The target is a bacterial HypC/HybG/HupF family hydrogenase formation chaperone.

Target sequence: MCLAIPSRVVEIDEVSKTAVVETFGVKRKVSTMLLNEPLQVGDYVLIHVGFAMEKIDPEEAKKTLELFKELFPEEFEDTSGTVSNGNKR

Starting binder: SPPLSKEEVVEKLLSFIEKGDVKGLISFIREVIKNYSDEDVEEIFSETFQRGIKKIKDAEKGKKKALFILMLLAFAGPENYEELVKKYEQ

Backbone model:
């Protein structure tokens, strides 16, 4: 399995064939023109160069996202009252 | 002199990450965004992150912060680059 970051679909525009996706609080618009299967809000996709390339299994996506959170515990944990240690969203 | 190839840019980004040099990383990221096409920049950031994550397991906080920034950029797409760069430039 490739170490790619899954993106969750939060909006779909079927007319323009685009979607808004989100991972770790960052949203971007991507083209869905290369997908050859239906897309729904809540689905997970892999992104490449502004395109949604494929849907991935939600269970697999969640495992992958949890792996990244475990690799970056300081960045996903508020450990200081004063902040600015590079823990930023 | 000829511009760096995409592979050479990836290697240079990885060297900043390995050193935990966040300021140097951000400065070079600005050069990459400015001097390469959006398509090439997305490929560069994605490849850099995929290589860097393989080596991050027991890395120091500076290396992890540098790679985390790269992760966000690899994901964010061109419209988010300036906002993210400014956020971490401080």
């Amino acid at each position: 399995m490739c170490l790619a970051i899954p993106s969750r679909v939060v909006e779909i525009d079927e007319v323009s064939k685009t979607a808004v996706v989100e991972t770790f609080g960052v949203k971007r618009k991507v083209s869905t023109m290369l997908l050859n299967e239906p897309l729904q809000v809540g689905d997970y996709v892999l992104i490449h160069v502004g395109f949604a390339m494929e849907k991935i299994d939600p269970e697999e996506a969640k495992k992958t996202l949890e792996l990244f959170k475990e690799l970056f515990p300081e960045e996903f944990e508020d450990t200081s009252g004063t902040v600015s240690n590079g823990n930023k969203r | 002199s000829p511009p760096l190839s995409k592979e050479e840019v990836v290697e240079k980004l990885l060297s900043f990450i390995e050193k935990g040099d966040v300021k140097g990383l951000i400065s070079f990221i600005r050069e990459v965004i400015k001097n390469y096409s959006d398509e090439d920049v997305e490929e560069i950031f994605s490849e850099t992150f995929q290589r860097g994550i393989k080596k991050i397991k027991d890395a120091e906080k500076g290396k992890k912060k540098a790679l985390f920034i790269l992760m966000l950029l690899a994901f964010a797409g061109p419209e988010n680059y300036e906002e993210l760069v400014k956020k971490y430039e401080q």

All structures and outcomes here are computed predictions, untested by experiment.

Problem: The parent sequence is the best binder so far. What happens when its Glu43 changes to Lys and Met71 to Pro?

Solution: The step is predicted to be harmful, so the parent stays. Lys43 loses the contact with target Val49, and the binder shifts pose, with Pro71 meeting target Leu3 and Phe68 instead of Ile5, Phe24 and Phe72. Proline may disrupt helix 4, though either change could be responsible.

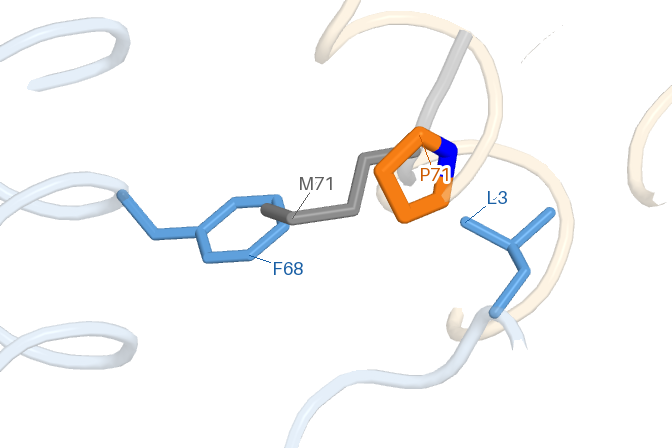
Met71 to Pro near target Leu3 and Phe68, with the old binder overlaid on the new pose (old side chain gray, new orange, target blue). Dashes in these pictures mark polar contacts in a single prediction; only those that persist from model to model count as bonds in the text.

Problem: What about Glu42 to Ala with Met71 to Glu?

Solution: This pair is also predicted to be harmful. Ala42 still touches target Val49 but cannot form the salt bridge to Arg28. Glu71 brings a charge against the target's hydrophobic Ile5 and Phe68. Both are plausible costs.

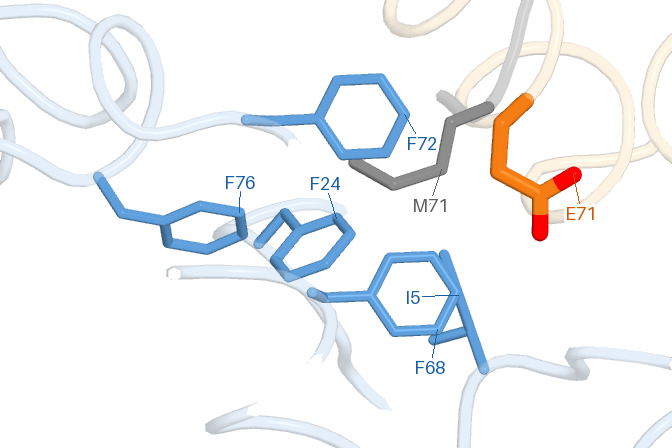
Met71 to Glu among target Ile5, Phe24, Phe68 and Phe72.

Problem: How does Asn80 to Glu, in helix 5, fare?

Solution: It is predicted to be harmful. Asn80 rests on target Val26 and hydrogen-bonds to the Lys27 backbone, whereas Glu80 only lies against Arg28. New contacts nearby apparently fail to compensate.

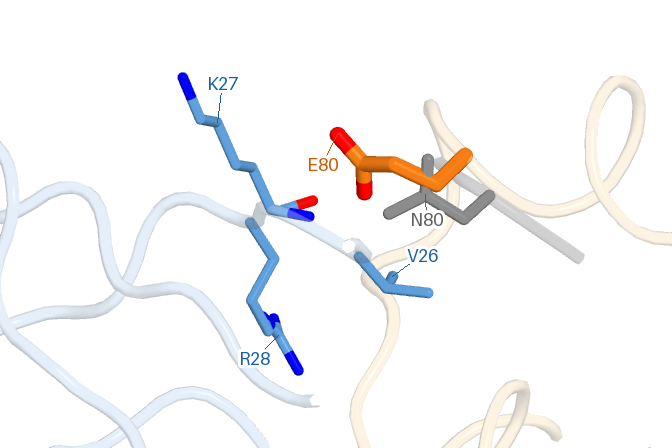
Asn80 to Glu beside target Val26, Lys27 and Arg28.

Problem: Does shortening Ile53 to Val, in helix 3, matter?

Solution: Yes, the change is predicted to be harmful. Ile53 reaches target Phe72, while Val53 touches Leu3 instead. The extra carbon probably helps fill the space beside the aromatic ring.

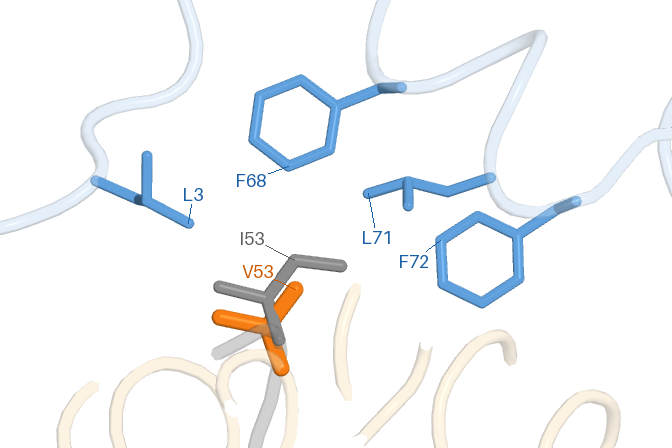
Ile53 to Val near target Leu3 and Phe72.

Problem: What follows from Lys65 to Arg and Ala76 to Gly, both in helix 4?

Solution: The step is predicted to be helpful, and both changes enter the parent sequence. Lys65 only grazes target Glu75, but Arg65 forms a salt bridge with it. Gly76, like the alanine, just brushes target Val26 and Arg28. The bridge is the likelier explanation, although the changes are not separated.

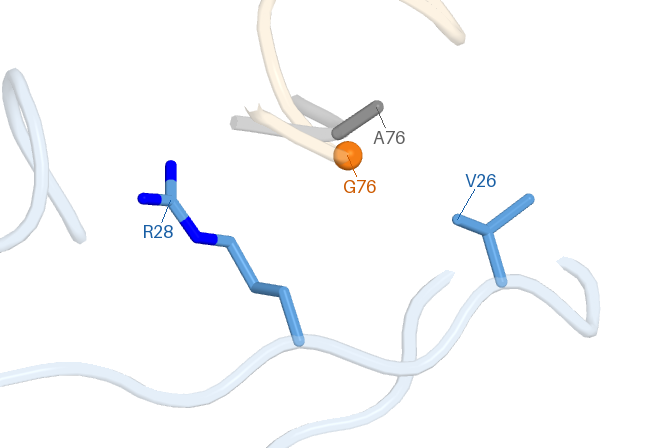
Ala76 to Gly near target Val26 and Arg28.

Problem: What do Ile56 to Leu and Glu79 to Asp do together?

Solution: They are predicted to be very harmful. Loop residue 56 loses target Leu71, and the shorter Asp79 gives up both target Arg28 and a hydrogen bond to the Lys29 backbone. Binder Ile53 also leaves target Phe72. Even similar side chains can rearrange an interface.

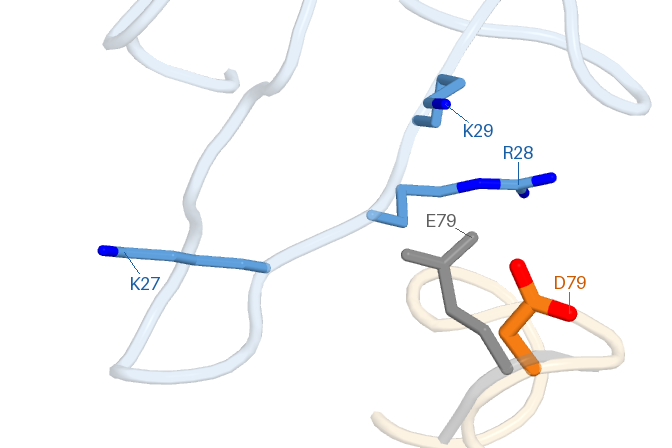
Glu79 to Asp beside target Lys27, Arg28 and Lys29.

Problem: And Lys87 to Arg, in helix 5?

Solution: It is predicted to be harmless, but with no gain the parent stays. Neither side chain makes lasting contact with the target, and the charge is preserved.

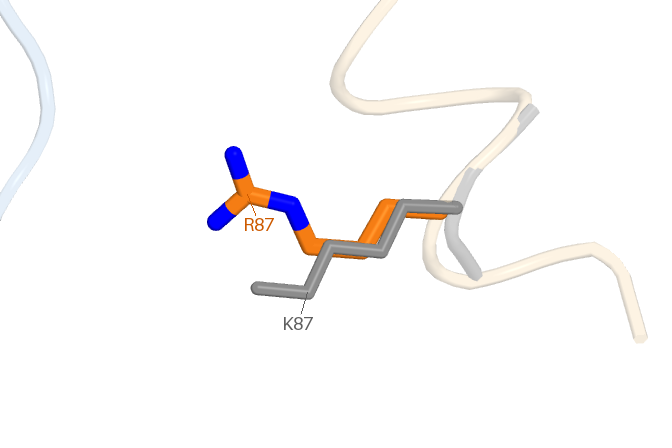
Lys87 to Arg, with no target residue close enough to show.

Problem: How does helix 3 respond to Glu42 to Pro and Phe49 to Tyr?

Solution: The combination is predicted to be harmful. Pro42 loses target Arg28 and Val49, and may strain the helix. Tyr49 keeps target Phe68 but loses Ile5, perhaps because its hydroxyl suits this oily patch poorly. Either could account for the result.

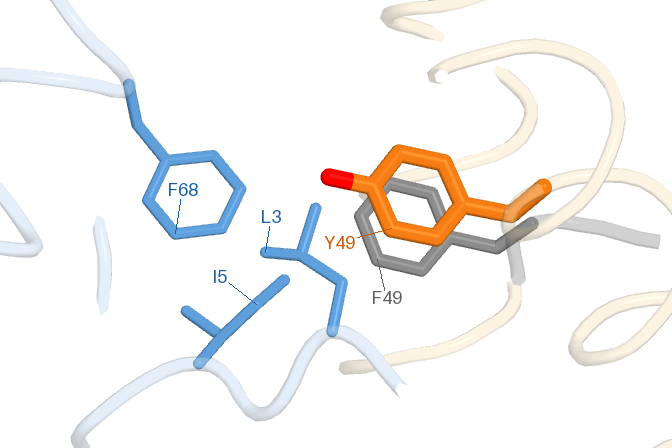
Phe49 to Tyr near target Leu3, Ile5 and Phe68.

Problem: What does Lys61 to Pro do in helix 4?

Solution: This change is predicted to be helpful and joins the parent sequence. Both residues lie against target Glu74, while binder Gln50 and Ile53 lose touch with target Cys2 and Leu3. The contacts do not explain the gain. Proline may steady the start of the helix, where its rigid ring is often welcome.

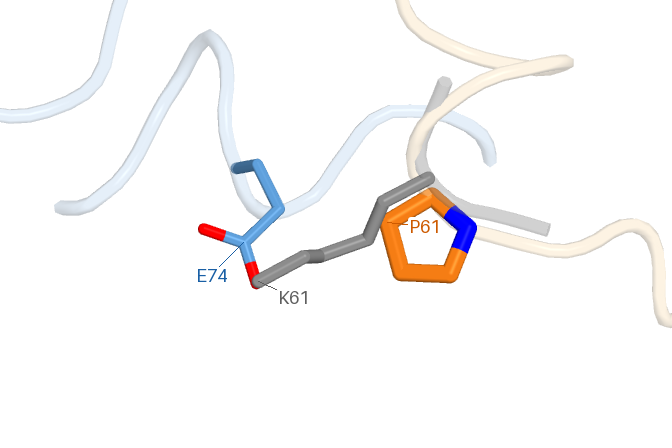
Lys61 to Pro beside target Glu74.

Problem: What happens with Glu79 to Asp alone?

Solution: It is predicted to be harmless, and is not kept. The contact with target Arg28 disappears at no evident cost. This casts suspicion on Leu56 in the earlier pair, though that parent differed and its Glu79 also had a hydrogen bond to lose.

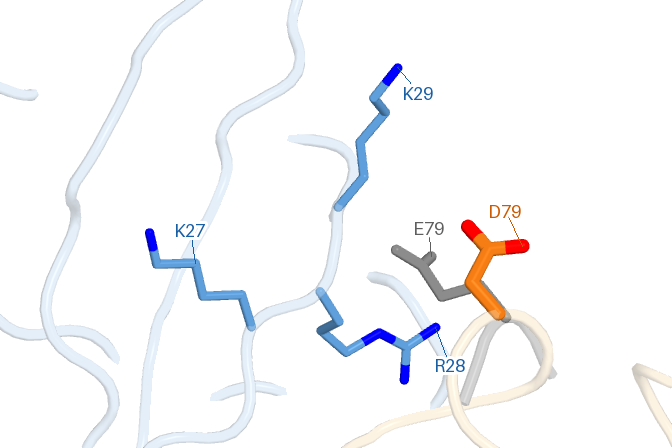
Glu79 to Asp near target Arg28 and Lys29.

Problem: What is the effect of Arg65 to Asn?

Solution: The change is predicted to be very harmful. Short, neutral Asn65 hardly reaches target Glu75, so the salt bridge goes, and binder Asn80 also loses target Val26. Arginine's reach and charge appear to outweigh any repulsion from the target's nearby Arg89.

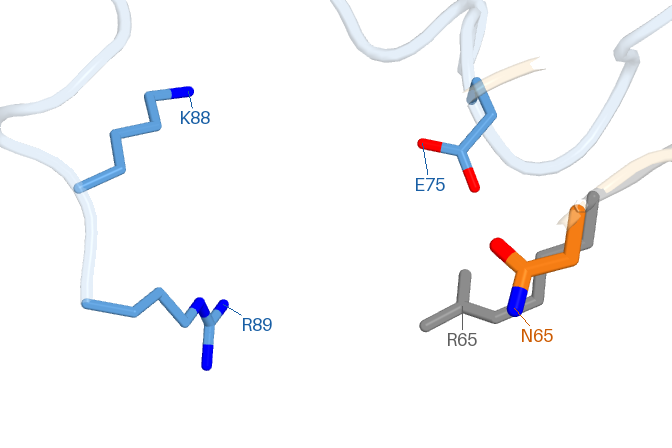
Arg65 to Asn near target Glu75, Lys88 and Arg89.

Problem: What comes of Phe75 to Ile with Lys87 to Arg?

Solution: The step is predicted to be helpful, and both changes pass into the parent sequence. Phe75 spreads across target Ser7, Val21, Glu22, Thr23, Val26, Arg28 and Ile47, with a backbone hydrogen bond to Arg28. Ile75 settles on Ile5, Thr23 and Val26, while binder Ile53 gains target Leu71. Arg87 remains out of contact and made no difference earlier, so a better fit of the compact isoleucine is the probable cause.

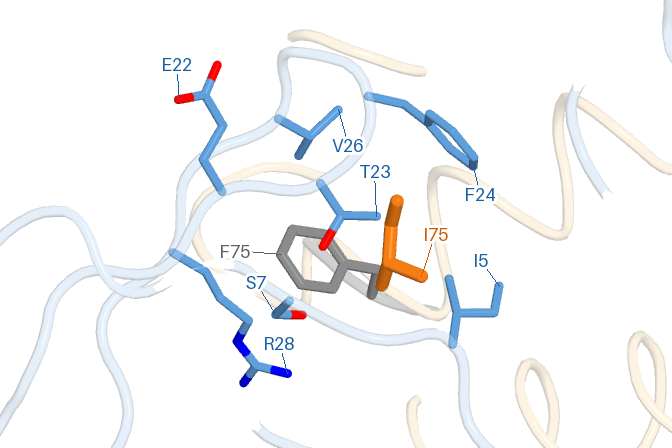
Phe75 to Ile among target Ile5, Thr23, Val26 and Arg28.

Problem: How do Glu42 to Asp and Glu89 to Ala fare?

Solution: They are predicted to be harmless, leaving the parent in place. Asp42 retains the salt bridge to target Arg28 and the contact with Val49, and binder Ala74 adds a backbone hydrogen bond to Arg28. Binder position 89 has no stable contact either way.

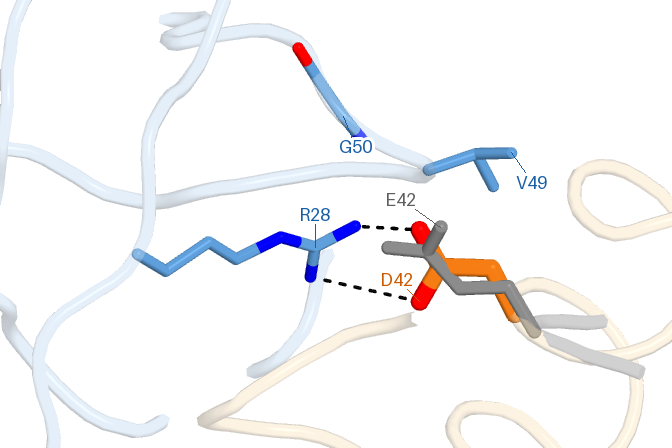
Glu42 to Asp beside target Arg28 and Val49.

Problem: Suppose Glu42 to Asp comes with Pro3 to Lys instead?

Solution: This too is predicted to be harmless and is not adopted. Binder position 3 lies in a loop outside the interface, and Asp42 keeps the same partners.

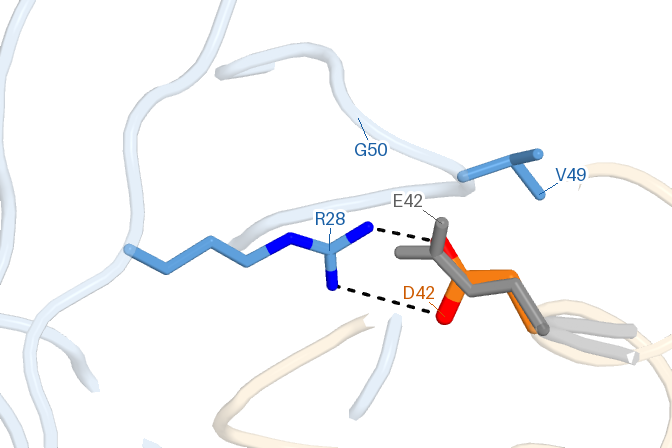
Glu42 to Asp near target Arg28, Val49 and Gly50.

Problem: Could those companion changes be masking an effect of Glu42 to Asp alone?

Solution: Apparently not, since by itself it is predicted to be harmless. Either acid pairs with target Arg28, suggesting that charge matters more than length here. The Ala74 hydrogen bond returns without benefit, and Glu42 stays.

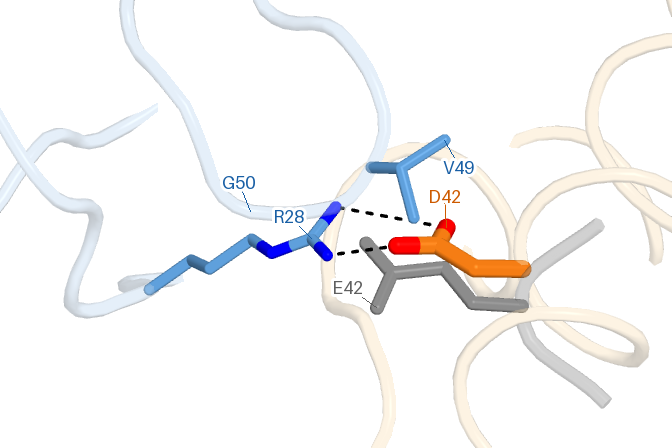
Glu42 to Asp, facing target Arg28 and Val49.

Problem: What if Gln50 to Ser accompanies Glu42 to Asp?

Solution: The pair is predicted to be harmless, and the parent is unchanged. Asp42 holds its salt bridge, while Ser50, in helix 3, loses glutamine's contact with target Cys2. That contact seems dispensable.

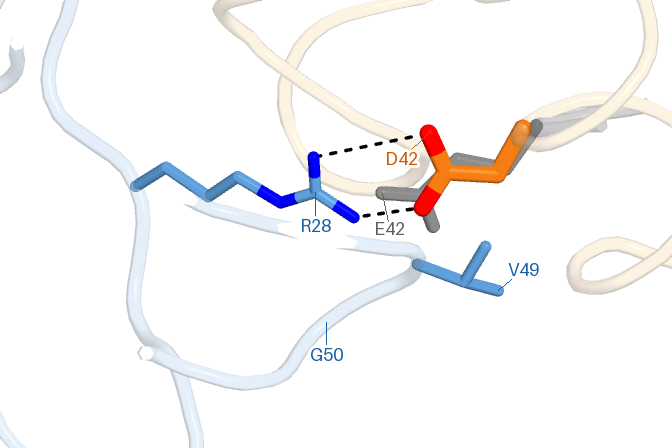
Glu42 to Asp with target Arg28, Val49 and Gly50.

Problem: And Gln50 to Ser with Asn80 to Tyr?

Solution: This step is predicted to be harmful. Ser50 merely skims target Met1. Tyr80 keeps target Val26 but loses the hydrogen bond to the Lys27 backbone, and binder Glu79 trades its bond to the target's Lys29 backbone for a salt bridge with Arg28. Since Ser50 was tolerated before, tyrosine is the likelier cause.

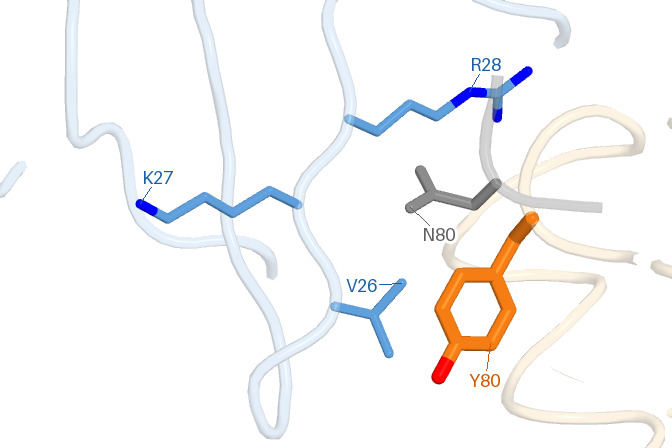
Asn80 to Tyr beside target Val26, Lys27 and Arg28.

The best design carries Lys61 to Pro, Lys65 to Arg, Phe75 to Ile, Ala76 to Gly and Lys87 to Arg. It is predicted to be far better than the start, with a confidently modelled interface.

Final binder: SPPLSKEEVVEKLLSFIEKGDVKGLISFIREVIKNYSDEDVEEIFSETFQRGIKKIKDAEPGKKRALFILMLLAIGGPENYEELVKRYEQ

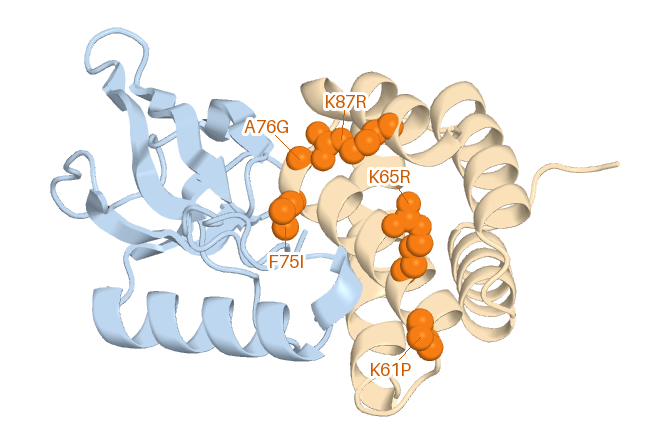
The final complex, with the target pale blue, the binder pale orange and the changed side chains as orange spheres.

What does this target want? The predictions favor a hydrophobic center: binder Phe49, Ile53, Ile56, Leu67, Phe68 and Met71 cover target Ile5, Phe24, Phe68, Leu71, Phe72 and Phe76, with compact Ile75 against target Ile5, Thr23 and Val26. Around it, they favor arginine at binder position 65 for target Glu75, either acid at 42 for target Arg28, asparagine at 80 for the target's Lys27 backbone, and proline at 61. Binder positions 3, 50, 79, 87 and 89 tolerate the changes tried.

The predictions argue against shortening Ile53 or replacing Arg65 with a short, neutral residue, and against losing Asn80's hydrogen bond. Less certainly, because these changes come in pairs, they discourage removing the acid at 42, Lys at 43, Tyr at 49, Leu at 56, and Pro or Glu at 71.